Designing a minibinder for UDP-N-acetylglucosamine kinase

This site on UDP-N-acetylglucosamine kinase from Actinomycetes mixes acidic, basic and nonpolar side chains with exposed loop backbone. A binder must bury surface here while replacing the hydrogen bonds that polar groups lose when water leaves.

Target sequence: MASAELPLAVVLIAGPQASGKSTLAAALAAELRKGGEMVALVELDQIAAMALPTLAGWDAAHQIFESVTGMWARTSLTCVVAEGSGTQDEVLKLLRQVPEGAATVTVVTTTPFEVAFDRAKADPTRGISKEREFLSGVYERWAHEVTRIDPDVLIDTNTVPIDLGVEHVKDAIKAARTNPRPIT

Starting binder, 68 residues: SKKDEEEAKLLKKIERYFSEYQRNKPFIGPSQREKTRKILLPLAEEYREKFGGDNIFVEELYEELKNQ

Co-folded model of the target and the binder:
């Protein structure tokens, strides 16, 4: 088993609310661990959950999320999977946390708005994202963010089953480990 | 009590709605913020009217929304 000597890979998963990014992130981490990798899964929502329900603004959660991602990336883990809010600004801040020479993979999940809306309506834990006008505005803005991110892997979770999406990301990790992030 | 149950129910709704708003705030422009305000502000106003203005979280929500 050669996984303990693998170059560090940092996988950044972005996407709008209800696009399947949390499901993909969890499935990816599970498959990597099954294959012998030592993986941290860092989720912005889990960081925010430490202060919910009375968290007034999410700036601190974002800062902690970015810092924790970087801290795990500077340990002996073989992979860090960071799943966040999906803005390019967040992706750039996360990339600044990554050690020189590490492999990086940026993954974007997407889905048609109507599919996302149906998913949100079916989820009893959601609130304002069940309002069509709110979620449509999120997806309208997301269309601009995806072009700015220019991801290594783009997964439409409506047409790509999660296990196939995980295969795509694993392939990208392998490719990135042969061409790791330039030093400086 | 029934009033206590009503307060807890409304507060949980406010908490859920506001946290999702804050989570998605980077994706919300001025037009969407006004539409969101029309949803959230009445909830905060109802809470303040029925249960008073002592809840710091609801007061912060109210202040944020009324200043848009």
């Amino acid at each position: 088993m050669a996984s303990a000597e693998l170059p560090l890979a940092v996988v950044l998963i972005a996407g709008p609310q209800a696009s399947g990014k949390s499901t993909l992130a969890a499935a990816l981490a599970a498959e990597l661990r099954k294959g012998g990798e030592m993986v941290a899964l860092v989720e912005l929502d889990q960081i925010a959950a430490m202060a919910l329900p009375t968290l007034a603004g999410w700036d601190a959660a974002h800062q902690i999320f970015e810092s924790v991602t970087g801290m795990w990336a500077r340990t002996s883990l073989t992979c860090v999977v960071a799943e966040g809010s999906g803005t390019q600004d967040e992706v750039l801040k996360l990339l600044r946390q990554v050690p020189e020479g590490a492999a990086t993979v940026t993954v974007v999940t997407t889905t048609p708005f109507e599919v996302a809306f149906d998913r949100a309506k079916a989820d009893p834990t959601r609130g304002i994202s069940k309002e069509r006008e709110f979620l449509s505005g999120v997806y309208e803005r997301w269309a601009h963010e995806v072009t700015r991110i220019d991801p290594d892997v783009l997964i439409d979770t409506n047409t790509v089953p999660i296990d196939l999406g995980v295969e795509h990301v694993k392939d990208a990790i392998k490719a990135a480990r042969t061409n790791p992030r330039p030093i400086t | 009590s029934k009033k206590d149950e009503e307060e807890a129910k409304l507060l949980k709704k406010i908490e859920r709605y506001f946290s999702e708003y804050q989570r998605n705030k980077p994706f919300i422009g001025p037009s969407q913020r006004e539409k969101t305000r029309k949803i959230l502000l009445p909830l905060a106003e109802e809470y303040r009217e029925k249960f008073g203005g002592d809840n710091i979280f609801v007061e912060e929500l109210y202040e944020e929304l009324k200043n848009q």

All structures and effects are computed, with no experimental confirmation. Each trial modifies the parent sequence, meaning the best design so far. Substitutions are always in the binder, and the residues they contact belong to the target.

Trial 1. How do E20R, F27H and F57L affect the binder? Prediction: It probably underperforms the parent sequence. No reliable pose emerges. In the parent, Glu20 hydrogen-bonds to target Gln17, Ser129 and the backbone of Gly127 through Ser129, an arrangement likely to suit a carboxylate better than arginine. Phe27 and Phe57 also give up their phenyl rings, so the cause is uncertain.

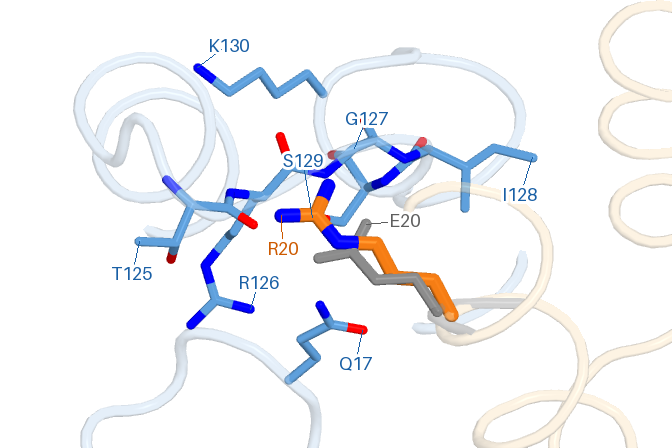
E20R overlaid on the parent pose near target Gln17 and Gly127 through Ser129, with the old side chain gray, the new orange and target residues blue. Only one of the repeated predictions is pictured each time, with dashes for its possible hydrogen bonds; a bond that most other predictions lack is treated as absent in the text.

Trial 2. Would R16M, K35R and I39L make binding weaker or stronger? Prediction: Probably neither; roughly equal. Met16 still lies against target Arg126 and Gly127, adding Thr125. Arg35 stays on Glu133, and Leu39 adds Ile128 to its Glu131 contact. These positions seem tolerant of similarly sized side chains. The parent sequence stays.

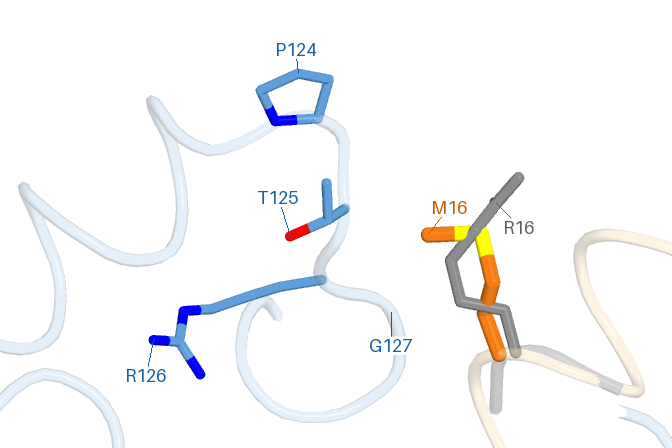
R16M beside target Pro124 through Gly127.

Trial 3. Do E20K, R23S and L40F compromise recognition? Prediction: Yes, recognition is compromised. The variant cannot be placed confidently. Lysine reverses the charge at position 20, serine cannot reproduce Arg23's salt bridge to target Asp45, and phenylalanine adds bulk near Ile128. Any could contribute.

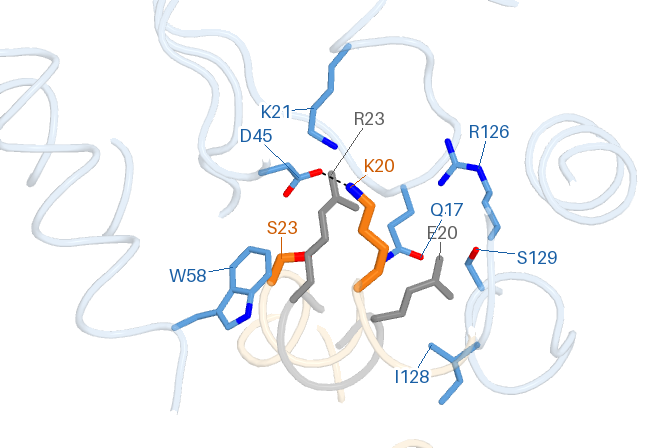
E20K and R23S near target Asp45, Trp58, Arg126 and Ser129.

Trial 4. Do E20I, Y21M and F27L improve or worsen binding? Prediction: They worsen it. The pose becomes uncertain. Isoleucine cannot accept Glu20's hydrogen bonds, a plausible cause, although the binder also loses Phe27's broadly packed ring and Tyr21, which grazes target Ile128 and Phe134.

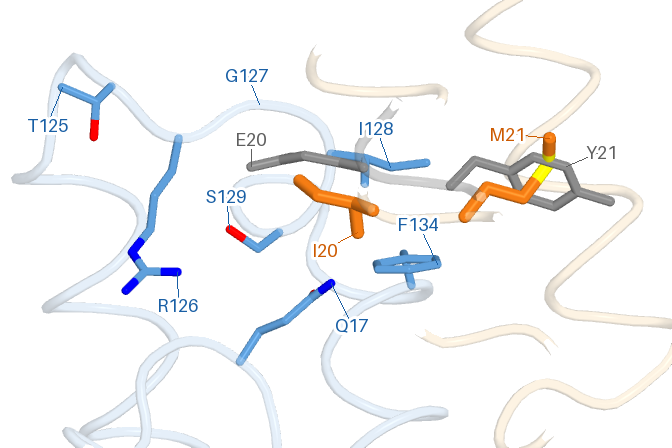
E20I and Y21M near target Ile128, Ser129 and Phe134.

Trial 5. Is binding strengthened, weakened or preserved by E20V, I28M and L40A? Prediction: Weakened, by this estimate. No dependable complex results. Valine offers the target loop no polar side chain, while the other substitutions alter residues resting on target Phe134 and Ile128.

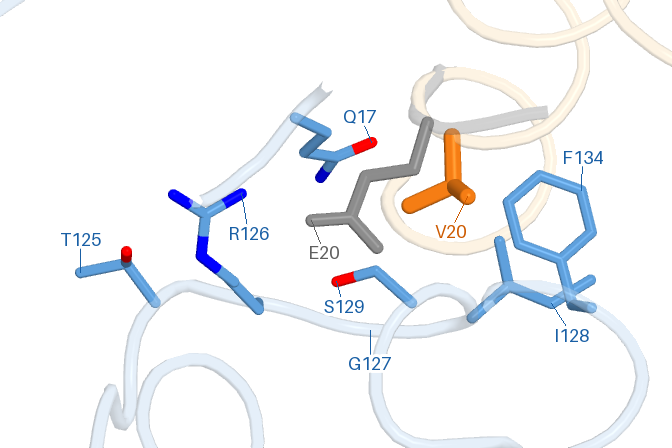
E20V overlaid on the parent pose near target Gln17 and Gly127 through Ser129.

Trial 6. How does the binder fare with E15N, E20R and K35L? Prediction: It probably falls below the parent sequence. Its placement is unresolved. Glu15 and Lys35 originally touch target Pro53 and Glu133. Arginine at position 20 now features in two unfavorable combinations, which makes it the leading suspect.

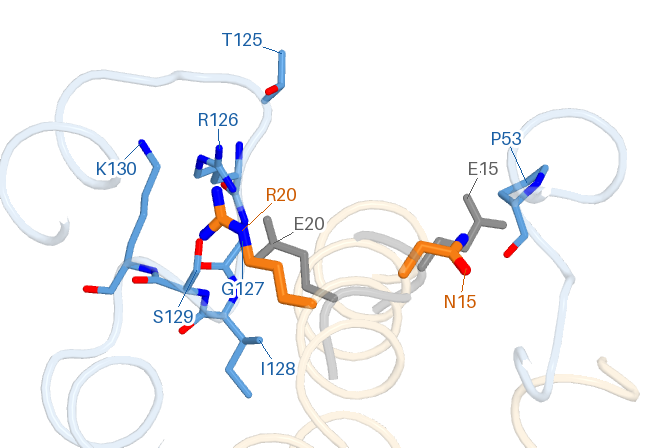
E20R and E15N overlaid on the parent pose near target Pro53, Arg126 and Ser129.

Trial 7. Would the E15M, E20N, Q32K variant bind more weakly or more strongly? Prediction: More weakly, most likely. There is no trustworthy pose. Asparagine is polar but shorter than glutamate and uncharged, so polarity alone may not suffice at position 20. Replacing Gln32, which hydrogen-bonds to target Glu133's backbone, complicates that reading.

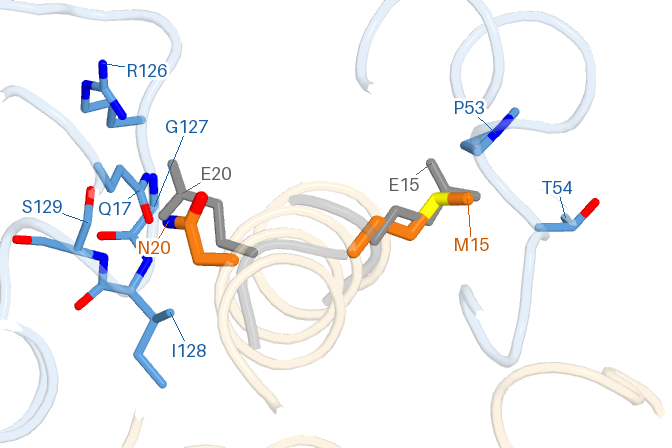
E20N and E15M near target Pro53 and Arg126 through Ser129.

Trial 8. Do Y17R, F18Y and Q22E impair recognition? Prediction: Yes, recognition suffers. The pose is uncertain even with Glu20 intact. In the parent, Tyr17 covers target Gly127 and Ile128 and hydrogen-bonds to Glu131, while Phe18 and Gln22 meet Ala56. Either patch may be disturbed.

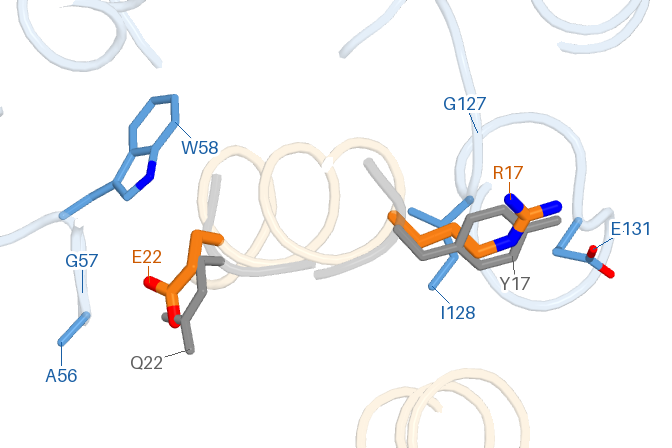
Q22E and Y17R near target Ala56, Trp58, Ile128 and Glu131.

Trial 9. Is binding better or worse with E15D, Y17L and Y21M? Prediction: Worse. No confident arrangement appears. Leucine keeps nonpolar character but lacks the hydroxyl that Tyr17 offers target Glu131. That loss may matter, though the other two substitutions prevent a firm assignment.

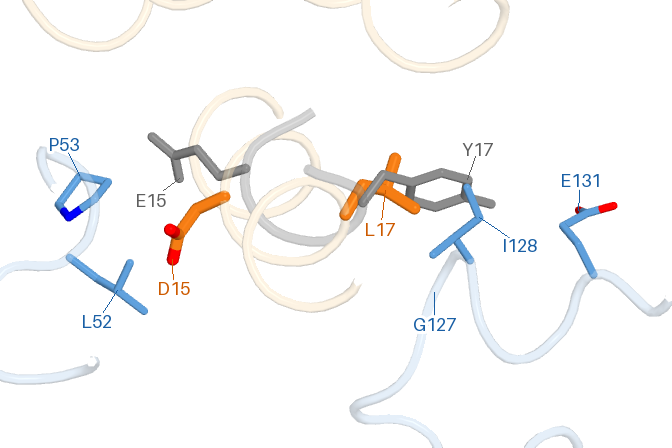
Y17L and E15D near target Pro53, Ile128 and Glu131.

Trial 10. Do R16Y, Y21E and F57W strengthen, weaken or preserve binding? Prediction: They weaken it, by this estimate. The pose is again unreliable. Tryptophan may crowd target Thr54, glutamate puts charge near nonpolar Ile128 and Phe134, and tyrosine replaces a flexible chain beside Arg126. These effects cannot be separated.

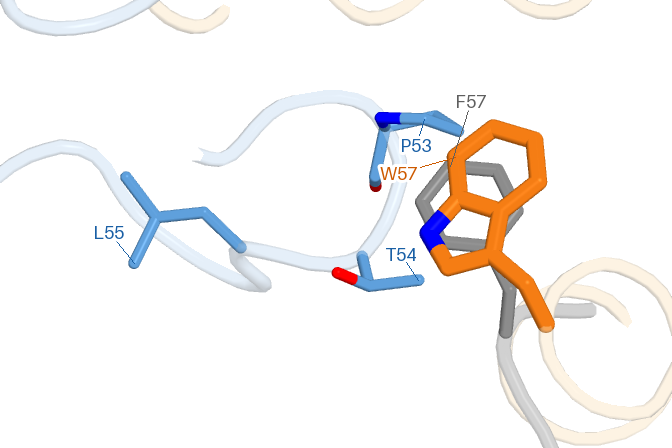
F57W beside target Pro53, Thr54 and Leu55.

Trial 11. How does F18N alone affect the binder? Prediction: It probably outperforms the parent sequence by a wide margin. Phe18 merely rests against target Ala56, whereas Asn18 hydrogen-bonds to its backbone, suggesting that this loop prefers a small polar partner. The interface also shifts: binder Ser19 meets target Trp58, Arg16 bonds to Arg126's backbone, and Gln22 gives up its bond to Ala56. F18N is carried forward.

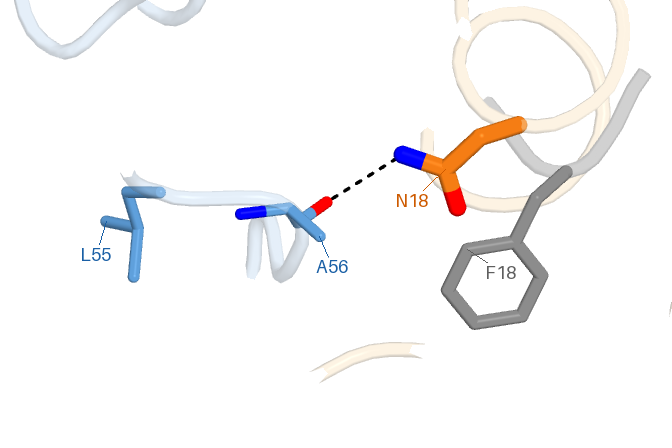
F18N beside target Leu55 and Ala56.

Trial 12. Would E60A make binding weaker or stronger? Prediction: Weaker, most likely. Glu60 only brushes target Thr54 through Gly57, and Ala60 makes no persistent contact. Such marginal contacts do not explain the decline.

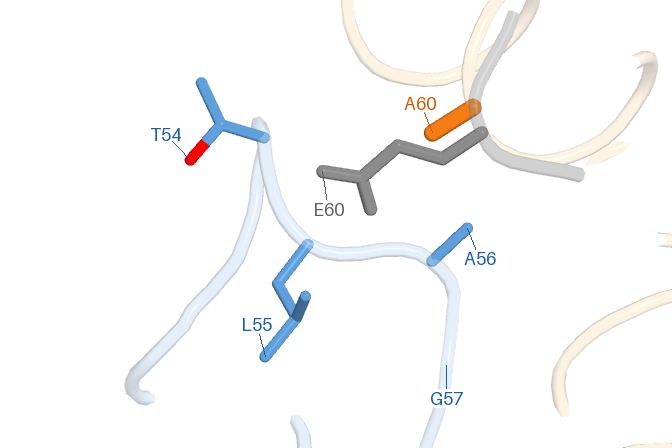
E60A beside target Thr54 through Gly57.

Trial 13. Do R16L, P26S and F27L compromise recognition? Prediction: Yes, it is compromised. Leu16 loses the hydrogen bond to target Arg126's backbone. Ser26 trades packing on His62 for a bond to Glu90, and Leu27 settles toward Val138 and Trp142, away from Phe27's contacts with Asp89 and Glu90. Binder Gln22 and Arg23 also lose backbone bonds to His62. The new contacts apparently do not repay these losses.

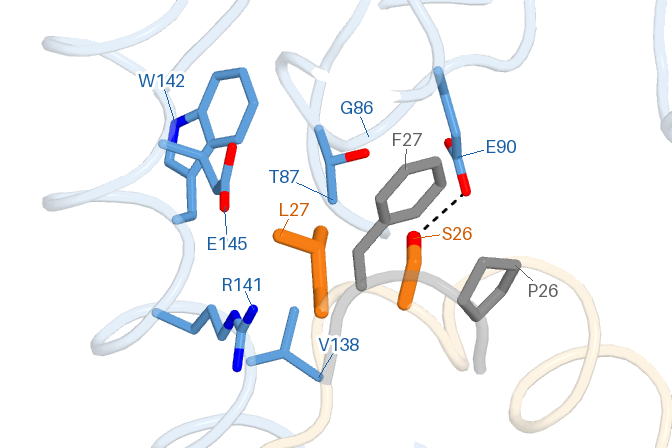
F27L and P26S near target Thr87, Glu90, Val138 and Trp142, with the old binder overlaid on the new pose.

Trial 14. Do N18Y, S19V and Q22K improve or worsen binding? Prediction: They worsen it greatly. No credible pose remains. Tyrosine removes the small amide that bonds to target Ala56, valine adds branching against Trp58, and lysine replaces Gln22, now bonded to Trp58's backbone. All three change the fit to one loop.

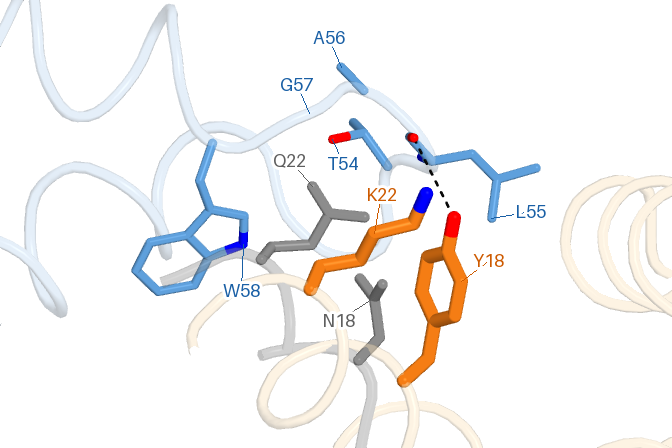
Q22K and N18Y beside target Thr54 through Trp58.

Trial 15. Is binding strengthened, weakened or preserved by Y17R, S19R and E20N? Prediction: Greatly weakened, by this estimate. The binder has no well-defined placement. It gives up Tyr17's bond to target Glu131 and Glu20's carboxylate, now also paired with Arg126. Two added arginines may further disfavor an approach to this basic residue.

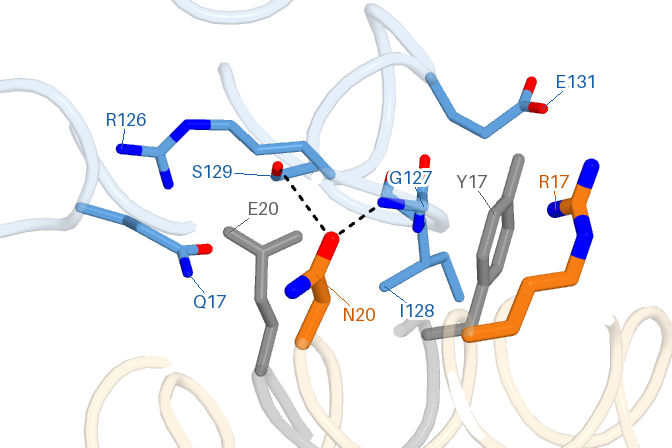
E20N and Y17R near target Arg126 through Ser129 and Glu131.

Trial 16. How do N24D, I28L and I39Y affect the binder? Prediction: It probably outperforms the parent sequence. Asp24 turns a glancing contact with target Gln17 into a hydrogen bond. Tyr39 retains packing on Ile128 and Glu131 and bonds to Glu133, which also gains a salt bridge from binder Lys38. Position 28 still just grazes Arg141. The added polar pairings plausibly help, and all three substitutions are kept.

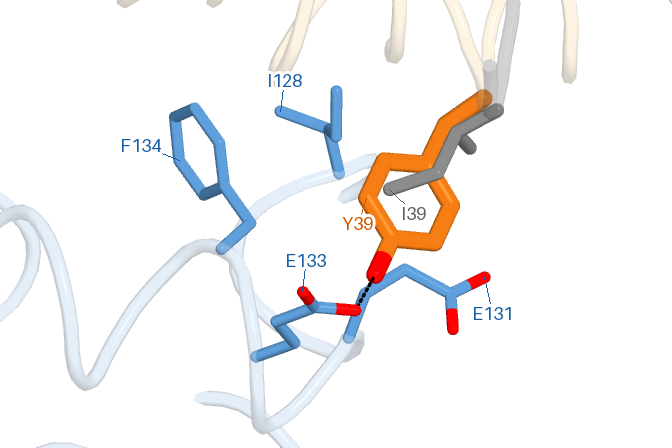
I39Y beside target Ile128, Glu131, Glu133 and Phe134.

Trial 17. Would S19A, K35L and E60S make binding weaker or stronger? Prediction: Stronger, most likely. Lys35 has no stable contact in this parent, whereas Leu35 packs against target Glu133 and Phe134, a possible source of the gain. Ala19 stays on Trp58, and Ser60 remains peripheral. All three are carried forward, without individual credit. K35L also appears in trial 6, showing how a combination can obscure one substitution's effect.

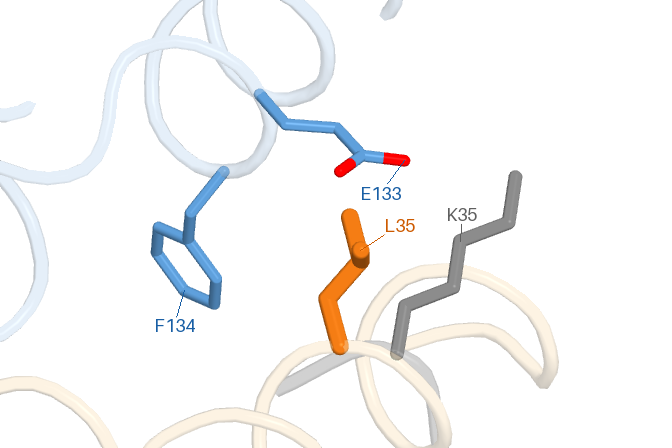
K35L beside target Glu133 and Phe134.

Trial 18. Does Q22R compromise recognition? Prediction: Yes, severely. Gln22 lies along target Ala56 through Trp58, bonding to Trp58's backbone and, through its own backbone, to His62. Arg22 engages only Ala56. Binder Ala19 also leaves Trp58, and Pro26 leaves His62, suggesting that the longer, charged side chain unseats its neighbors.

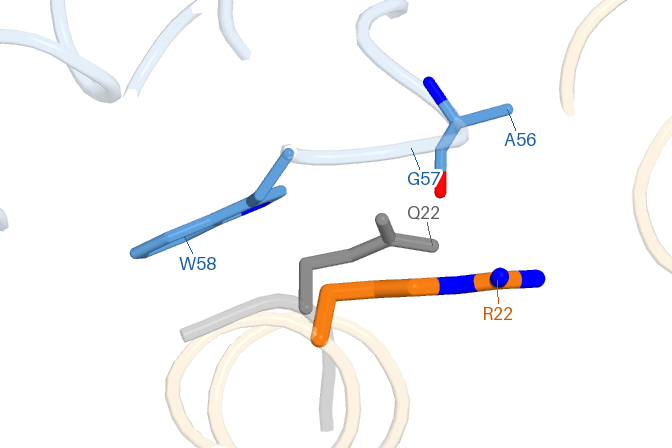
Q22R beside target Ala56, Gly57 and Trp58.

The best design comes from trial 17 and carries F18N, S19A, N24D, I28L, K35L, I39Y and E60S. It is predicted to be far better than the start, with a confidently modelled interface.

Final sequence: SKKDEEEAKLLKKIERYNAEYQRDKPFLGPSQRELTRKYLLPLAEEYREKFGGDNIFVESLYEELKNQ

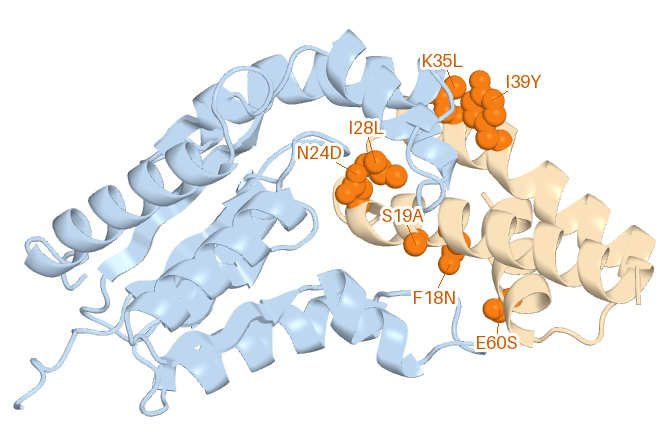
The final complex, with the target pale blue, the binder pale orange and side chains that differ from the start as orange spheres.

The predictions favor a binder whose first helix satisfies two target loops. At Ala56 through Trp58, they favor neutral amides, Asn18 and Gln22, the two choices best supported by single substitutions, with a small residue at binder position 19. At target Arg126 through Glu131, they favor Glu20's carboxylate and Tyr17's ring and hydroxyl. Every variant replacing either fares worse, although neither is changed alone.

Around this core, the favored design pairs binder Arg23 with target Asp45, Asp24 with Gln17, and Lys38 and Tyr39 with Glu133. Nonpolar packing comes from binder Leu35 on target Phe134, Pro26 on His62, Phe27 near Thr87, and Phe57 on Leu52 through Ala56.

The predictions argue against aromatic bulk at binder position 18, arginine at 22, alanine in place of Glu60 and, more tentatively, other charges at 22 or any replacement of Glu20 or Tyr17.